Design review of a minibinder against methylated-DNA--protein-cysteine methyltransferase

The target was a bacterial methylated-DNA--protein-cysteine methyltransferase.

Target sequence: MTDKTASELKEYFSGRRKSFDIPLAPQGTQFQRNVWDALCQIPYGETRTYKEIAKAIGKPNASRAVGMANNKNSILLLIPCHRVIGSNGSLVGYAGGIDIKEKLLQLEQNNKFTEE

Starting binder sequence: QEEEIFKFSPIDEELFNLIIQVLLYGKFGFPPEFFIKKLKKKFEELKDNVSPSMKEVVKELLDYFEKNR

Every structure and binding outcome here was computed, not measured.

1. The first mutant was F6L/K7Y/F16N/N17Y. Binder Phe6 had touched target Met1, Thr2 and Ile22; Lys7, target Ala25; and Phe16, target Met1, Leu9, Ile75 and Leu78. Asn17 had hydrogen-bonded to the target backbone at Ser74 and Leu76. According to the model, binding likely diminished relative to the parent sequence, the best design so far. No reliable pose emerged, and no single mutation could be blamed.

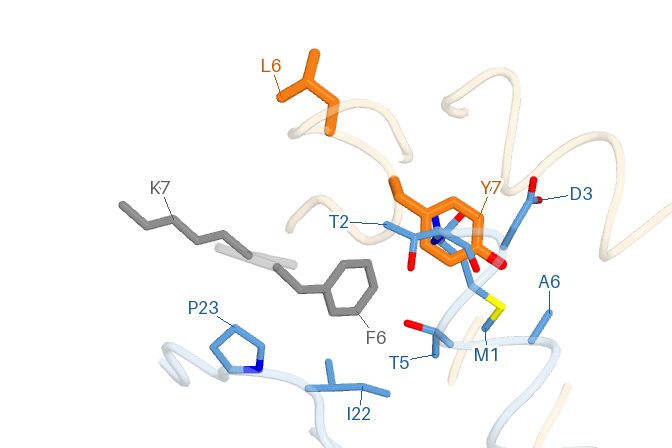
F6L/K7Y overlaid on the parent pose near target Met1, Thr2 and Ile22, with old side chains gray, new ones orange and target residues blue. Each close-up shows one of several predicted models, with close polar atoms joined by dashes; the text goes by what most predictions agree on, which may be fewer bonds.

2. F6H/F8L/F16L replaced three binder phenylalanines, including Phe8, which had rested on target Ile75. Predicted affinity was about unchanged, and the parent sequence stayed. His6 kept only target Met1, Leu8 had no lasting partner, and Leu16 met target Thr5. The phenyl rings therefore seemed dispensable, at least with position 16 still hydrophobic.

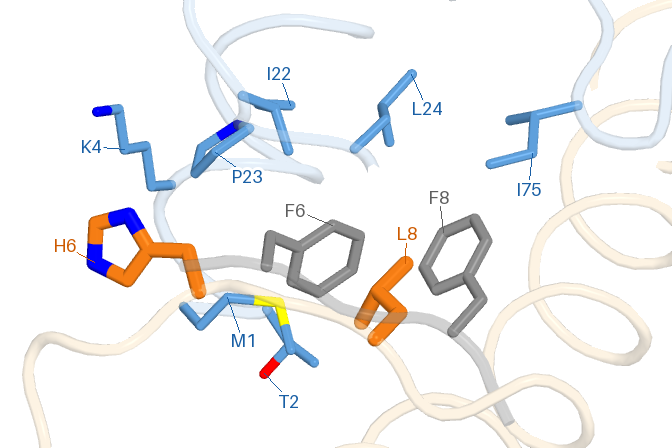
F6H/F8L with target Met1, Ile22 and Ile75.

3. N17T/L23Y/L24Y altered the binder's first helix, where Asn17 had bonded to the target backbone, Leu23 had touched target Phe13, and Leu24 target Phe13, Ile100 and Leu104. Set against the parent sequence, the mutant showed inferior computed binding. It could not be placed confidently; the tyrosines may have been too bulky for that hydrophobic patch.

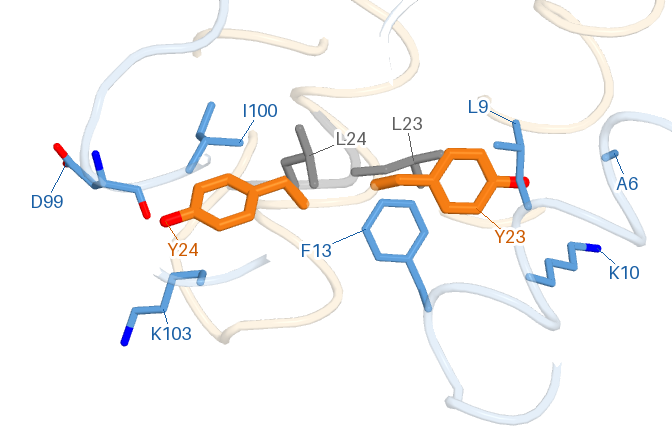
L23Y/L24Y with target Leu9, Phe13 and Ile100.

4. F16P alone removed the binder ring lying against target Met1, Leu9, Ile75 and Leu78. The model indicated that this likely weakened binding, and gave no dependable pose. Since leucine had been tolerated, the probable fault was proline's tendency to disrupt a helix.

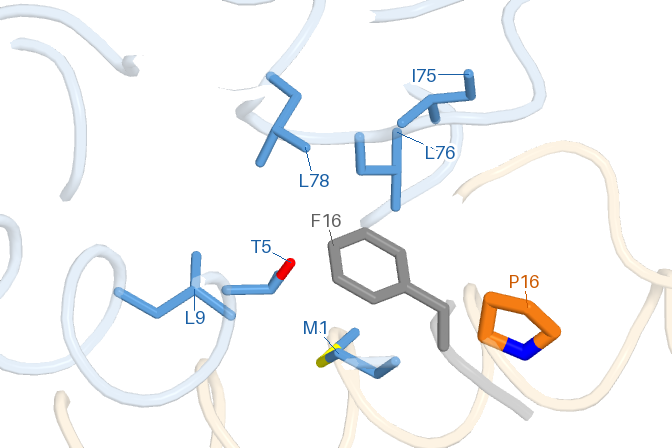
F16P with target Met1, Leu9, Ile75 and Leu78.

5. L23M changed a binder leucine that had leaned on target Phe13. With it in the sequence, predicted affinity was higher, and the mutation was carried forward. Met23 kept that contact and added target Leu9, probably because its longer, flexible chain reached further. Elsewhere, binder Tyr25 gained target Asp99, while Phe16 lost target Ile75.

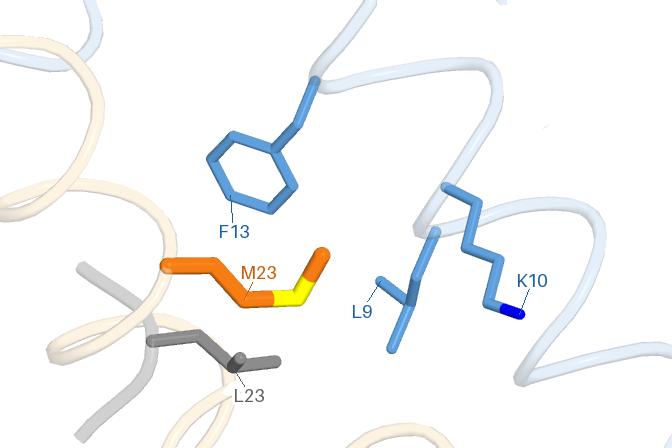
L23M with target Leu9, Lys10 and Phe13.

6. N17L/M23V/E60D replaced the binder's backbone-binding Asn17, the new Met23, and Glu60, which had formed a salt bridge with target Lys10. Compared with the parent sequence, modelled binding was far inferior, and the pose was uncertain. Leucine's side chain cannot hydrogen-bond and the other replacements were shorter, so all three may have contributed.

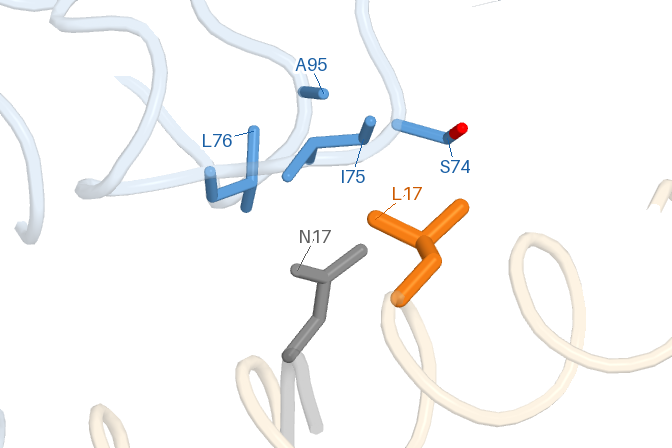
N17L with target Ser74, Ile75 and Leu76.

7. In F16N/I19E/F28L/S53N, binder Phe16 had covered target Met1, Thr5, Leu9 and Leu78, and Ile19 had grazed that same Leu9. Phe28 had met target Lys103, Gln106 and Leu107, and Ser53 had hydrogen-bonded to target Asp3. By the model's account, binding likely fell sharply. No trustworthy pose remained, but polar groups near target Leu9 were a plausible cause.

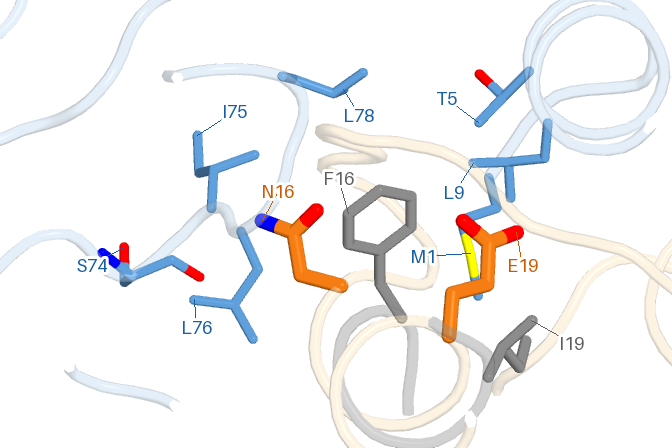
F16N/I19E overlaid on the parent pose near target Met1, Leu9 and Leu78.

8. E4D/I20V/L24Q/S53G followed. Binder Glu4 had lacked a steady partner, Ile20 had touched target Leu9 and Leu77, and Ser53 had held target Asp3. Binder Leu24 had nestled among target Phe13, Ile100, Lys103, Leu104 and Leu107. Expected affinity was much lower, with no credible pose. Polar glutamine in that largely hydrophobic site was one likely liability.

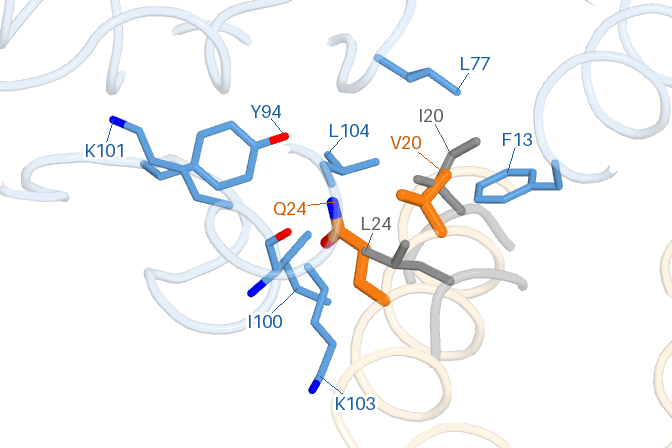
I20V/L24Q overlaid on the parent pose near target Phe13, Leu77 and Leu104.

9. N17P/L24A/K27R changed binder Asn17 and Leu24 again, along with Lys27, which had lain against target Phe13 and bonded to its backbone. Predicted binding was inferior to that of the parent sequence. The binder shifted: Arg27 preserved the lysine's contacts, but Pro17 merely touched target Ser74, and Ala24 reached only target Phe13 and Ile100. Lost hydrogen bonds and thinner packing probably both mattered.

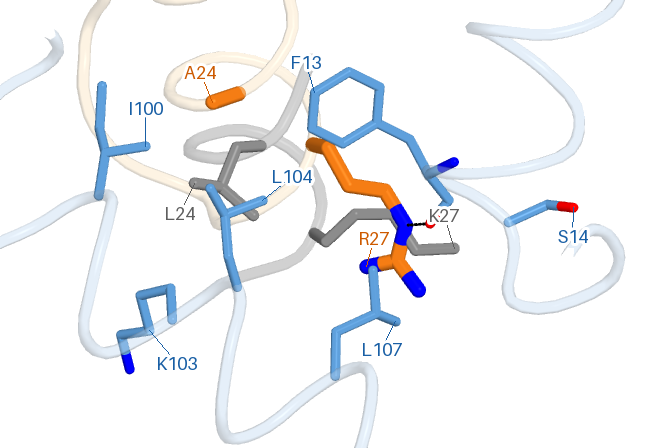
L24A/K27R with target Phe13, Ile100 and Leu104.

10. I5P/L24V replaced binder Ile5, which had lain along target Pro23, Leu24 and Ala25, and the binder's own Leu24, beside target Phe13. The model suggested enhanced binding, and both mutations were kept. Pro5 retained target Leu24 and Ala25, Val24 lost only target Leu107, and binder Phe6 gained a backbone hydrogen bond with target Ala25. Proline may have steadied the loop, though its effect was not isolated.

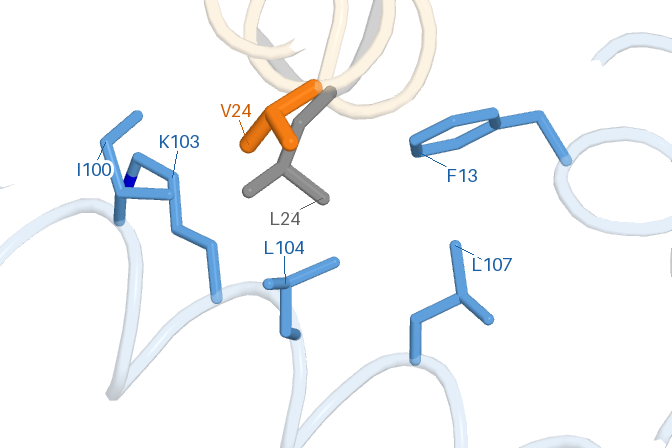
L24V with target Phe13, Ile100, Lys103 and Leu104.

11. Before I19L/F28E/S53Q, binder Ile19 and Ser53 had brushed target Leu9 and Thr2 respectively, and Phe28 had contacted target Lys103, Gln106 and Leu107. Once these mutations were in, computed affinity rose, making this the parent sequence. Leu19 stayed marginal, Glu28 skimmed target Phe13 and Ser14, and Gln53 settled against target Thr2. Binder Asn17 regained its bonds to the target backbone, which perhaps helped offset the lost ring.

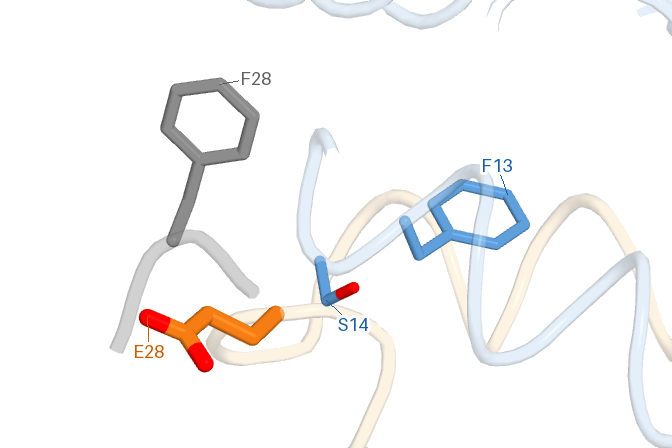
F28E near target Phe13 and Ser14, with the old binder overlaid on the new pose.

12. E2Q/F6L/Q53R changed the binder's unengaged Glu2, its Gln53 beside target Thr2, and Phe6, which had touched target Met1 and Thr5 and paired backbones with target Pro23 and Ala25. Against the parent sequence, modelled binding was superior, and all three were retained. Gln2 remained free and Leu6 met target Ile22. Arg53 formed a salt bridge with target Asp3 and a hydrogen bond with target Thr5, a plausible source of the gain.

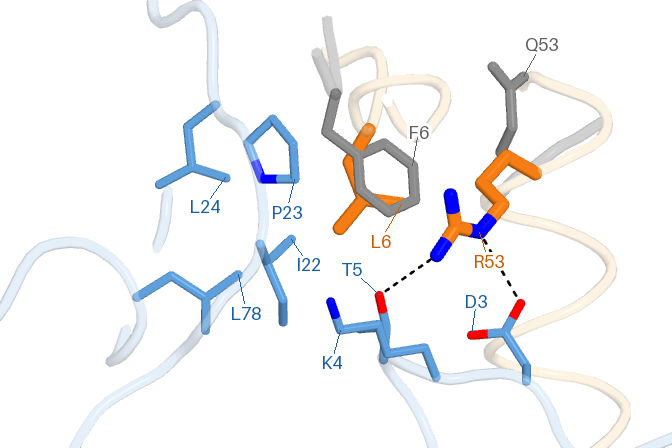
F6L/Q53R with target Asp3, Thr5 and Ile22.

13. L6Y/E13R/R53F replaced that Leu6 and Arg53, plus binder Glu13, which had hydrogen-bonded to target Ser74. The prediction pointed to diminished binding. Tyr6 paired backbones with target Pro23 and Ala25, Arg13 bonded to target Asn73, and Phe53 lay on target Thr2 and Thr5. These contacts apparently did not make up for the lost salt bridge.

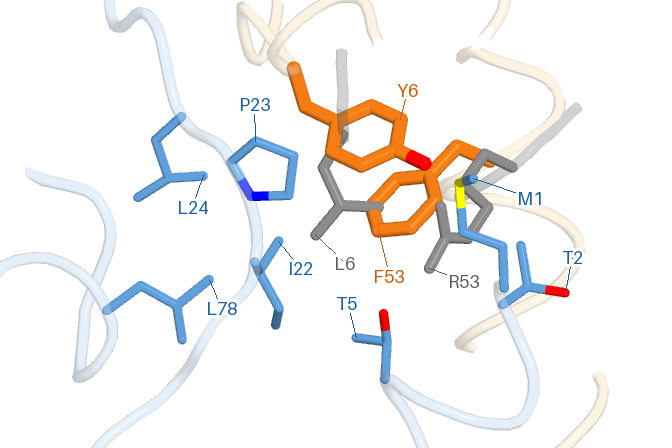
L6Y/R53F with target Thr2, Thr5, Ile22 and Pro23.

14. K7I/E13K altered binder Lys7, by then without a stable contact, and Glu13, the partner of target Ser74. Expected affinity was essentially unchanged, and the mutant was not adopted. Ile7 stayed unengaged, while Lys13 bonded to target Asn73 and touched target Ile75, seemingly an even trade.

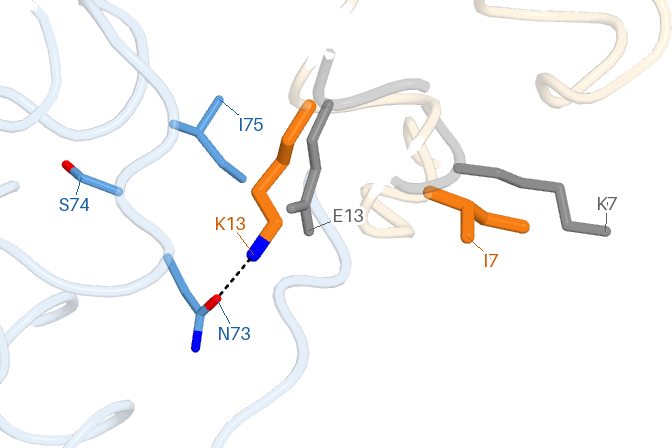
K7I/E13K with target Asn73, Ser74 and Ile75.

15. E13S/N17L/G29V changed binder Glu13 and Asn17, both bonded to target Ser74, and Gly29, which had grazed target Phe13. Beside the parent sequence, computed binding was inferior. Ser13 bonded to the backbone of target Ser74, Leu17 touched only target Gly96, and Val29 found no steady partner. Losing the asparagine's hydrogen bonds probably contributed.

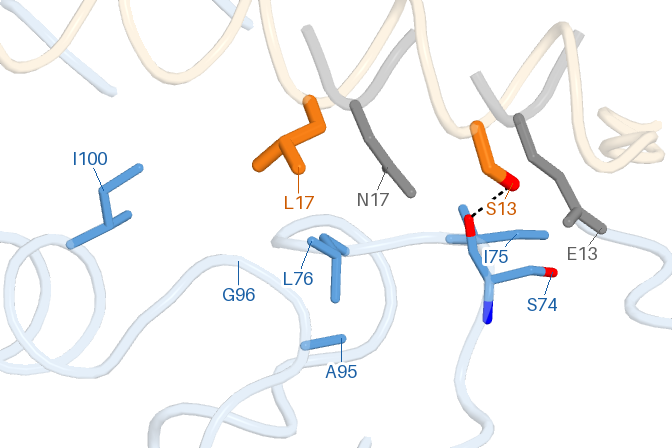
E13S/N17L with target Ser74, Leu76 and Gly96.

16. In M23L/E28F/L61I, binder Met23 had contacted target Leu9 and Phe13, Glu28 had skimmed target Phe13 and Ser14, and Leu61 had touched target Ala6 and Lys10. According to the model, binding likely dropped steeply. Leu23 and Ile61 kept the same partners, and Phe28 returned to target Lys103, Gln106 and Leu107, so local contacts did not explain the drop. Losses elsewhere may have: Arg53's salt bridge and Asn17's bond to target Leu76 disappeared.

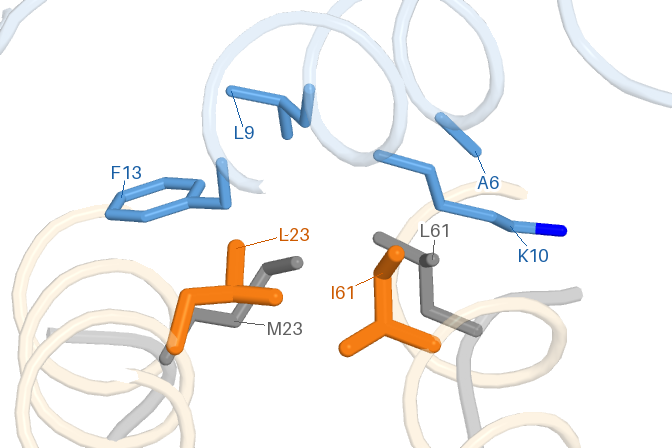
M23L/L61I with target Ala6, Leu9, Lys10 and Phe13.

17. Before E3N/E13K/I20V/E45K, binder Glu3 had formed a salt bridge with target Lys4, Glu13 had bonded to target Ser74, Ile20 had touched target Leu9, Leu76 and Leu77, and Glu45 had been free. With the mutations in place, predicted affinity was higher, and they were kept. Asn3 made only glancing contact and Lys45 nothing steady. Lys13 bonded to the backbone of target Asn73, and Val20 kept target Leu76 and Leu77 while binder Phe16 picked up target Leu9. That repacking may have helped, but no mutation could be credited alone.

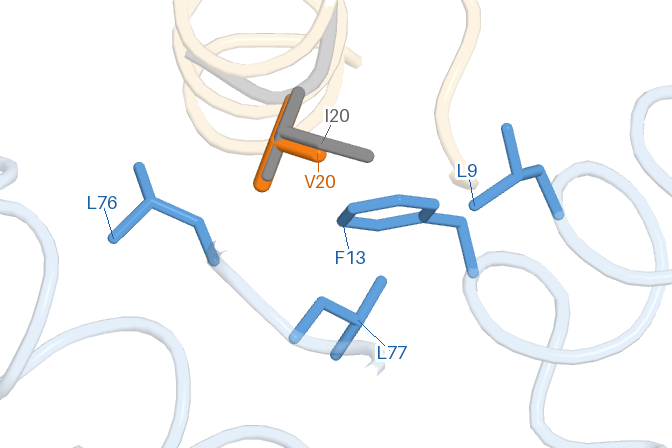
I20V with target Leu9, Phe13, Leu76 and Leu77.

Mutant 17 was the best design overall, with a confidently modelled interface and far better predicted binding than the start. It carried E2Q/E3N/I5P/F6L/E13K/I19L/I20V/L23M/L24V/F28E/E45K/S53R.

Final binder sequence: QQNEPLKFSPIDKELFNLLVQVMVYGKEGFPPEFFIKKLKKKFEKLKDNVSPRMKEVVKELLDYFEKNR

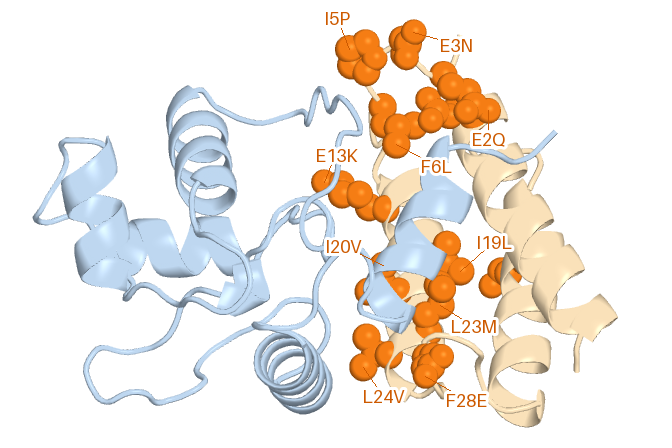
The final complex, with the target pale blue, the binder pale orange and side chains that differ from the start as orange spheres.

The predictions favored a hydrophobic face on the binder's first helix: Phe16 against target Leu9, Ile75 and Leu78; Val20 against target Leu76 and Leu77; Met23 across target Leu9 and Phe13; and Val24 among target Phe13, Ile100 and Leu104. Around it they favored Asn17 bonded to the target backbone at Ser74 and Leu76, Arg53 paired with target Asp3, and a loop with Pro5 and Leu6 running along target Ile22 to Ala25.

They disfavored mutants with asparagine or proline at binder position 16, any tested replacement of Asn17, tyrosine, valine or leucine at 23, or tyrosine, glutamine or alanine at 24. Only the benefit of L23M and the cost of F16P were isolated; the other preferences were inferred from combined mutations.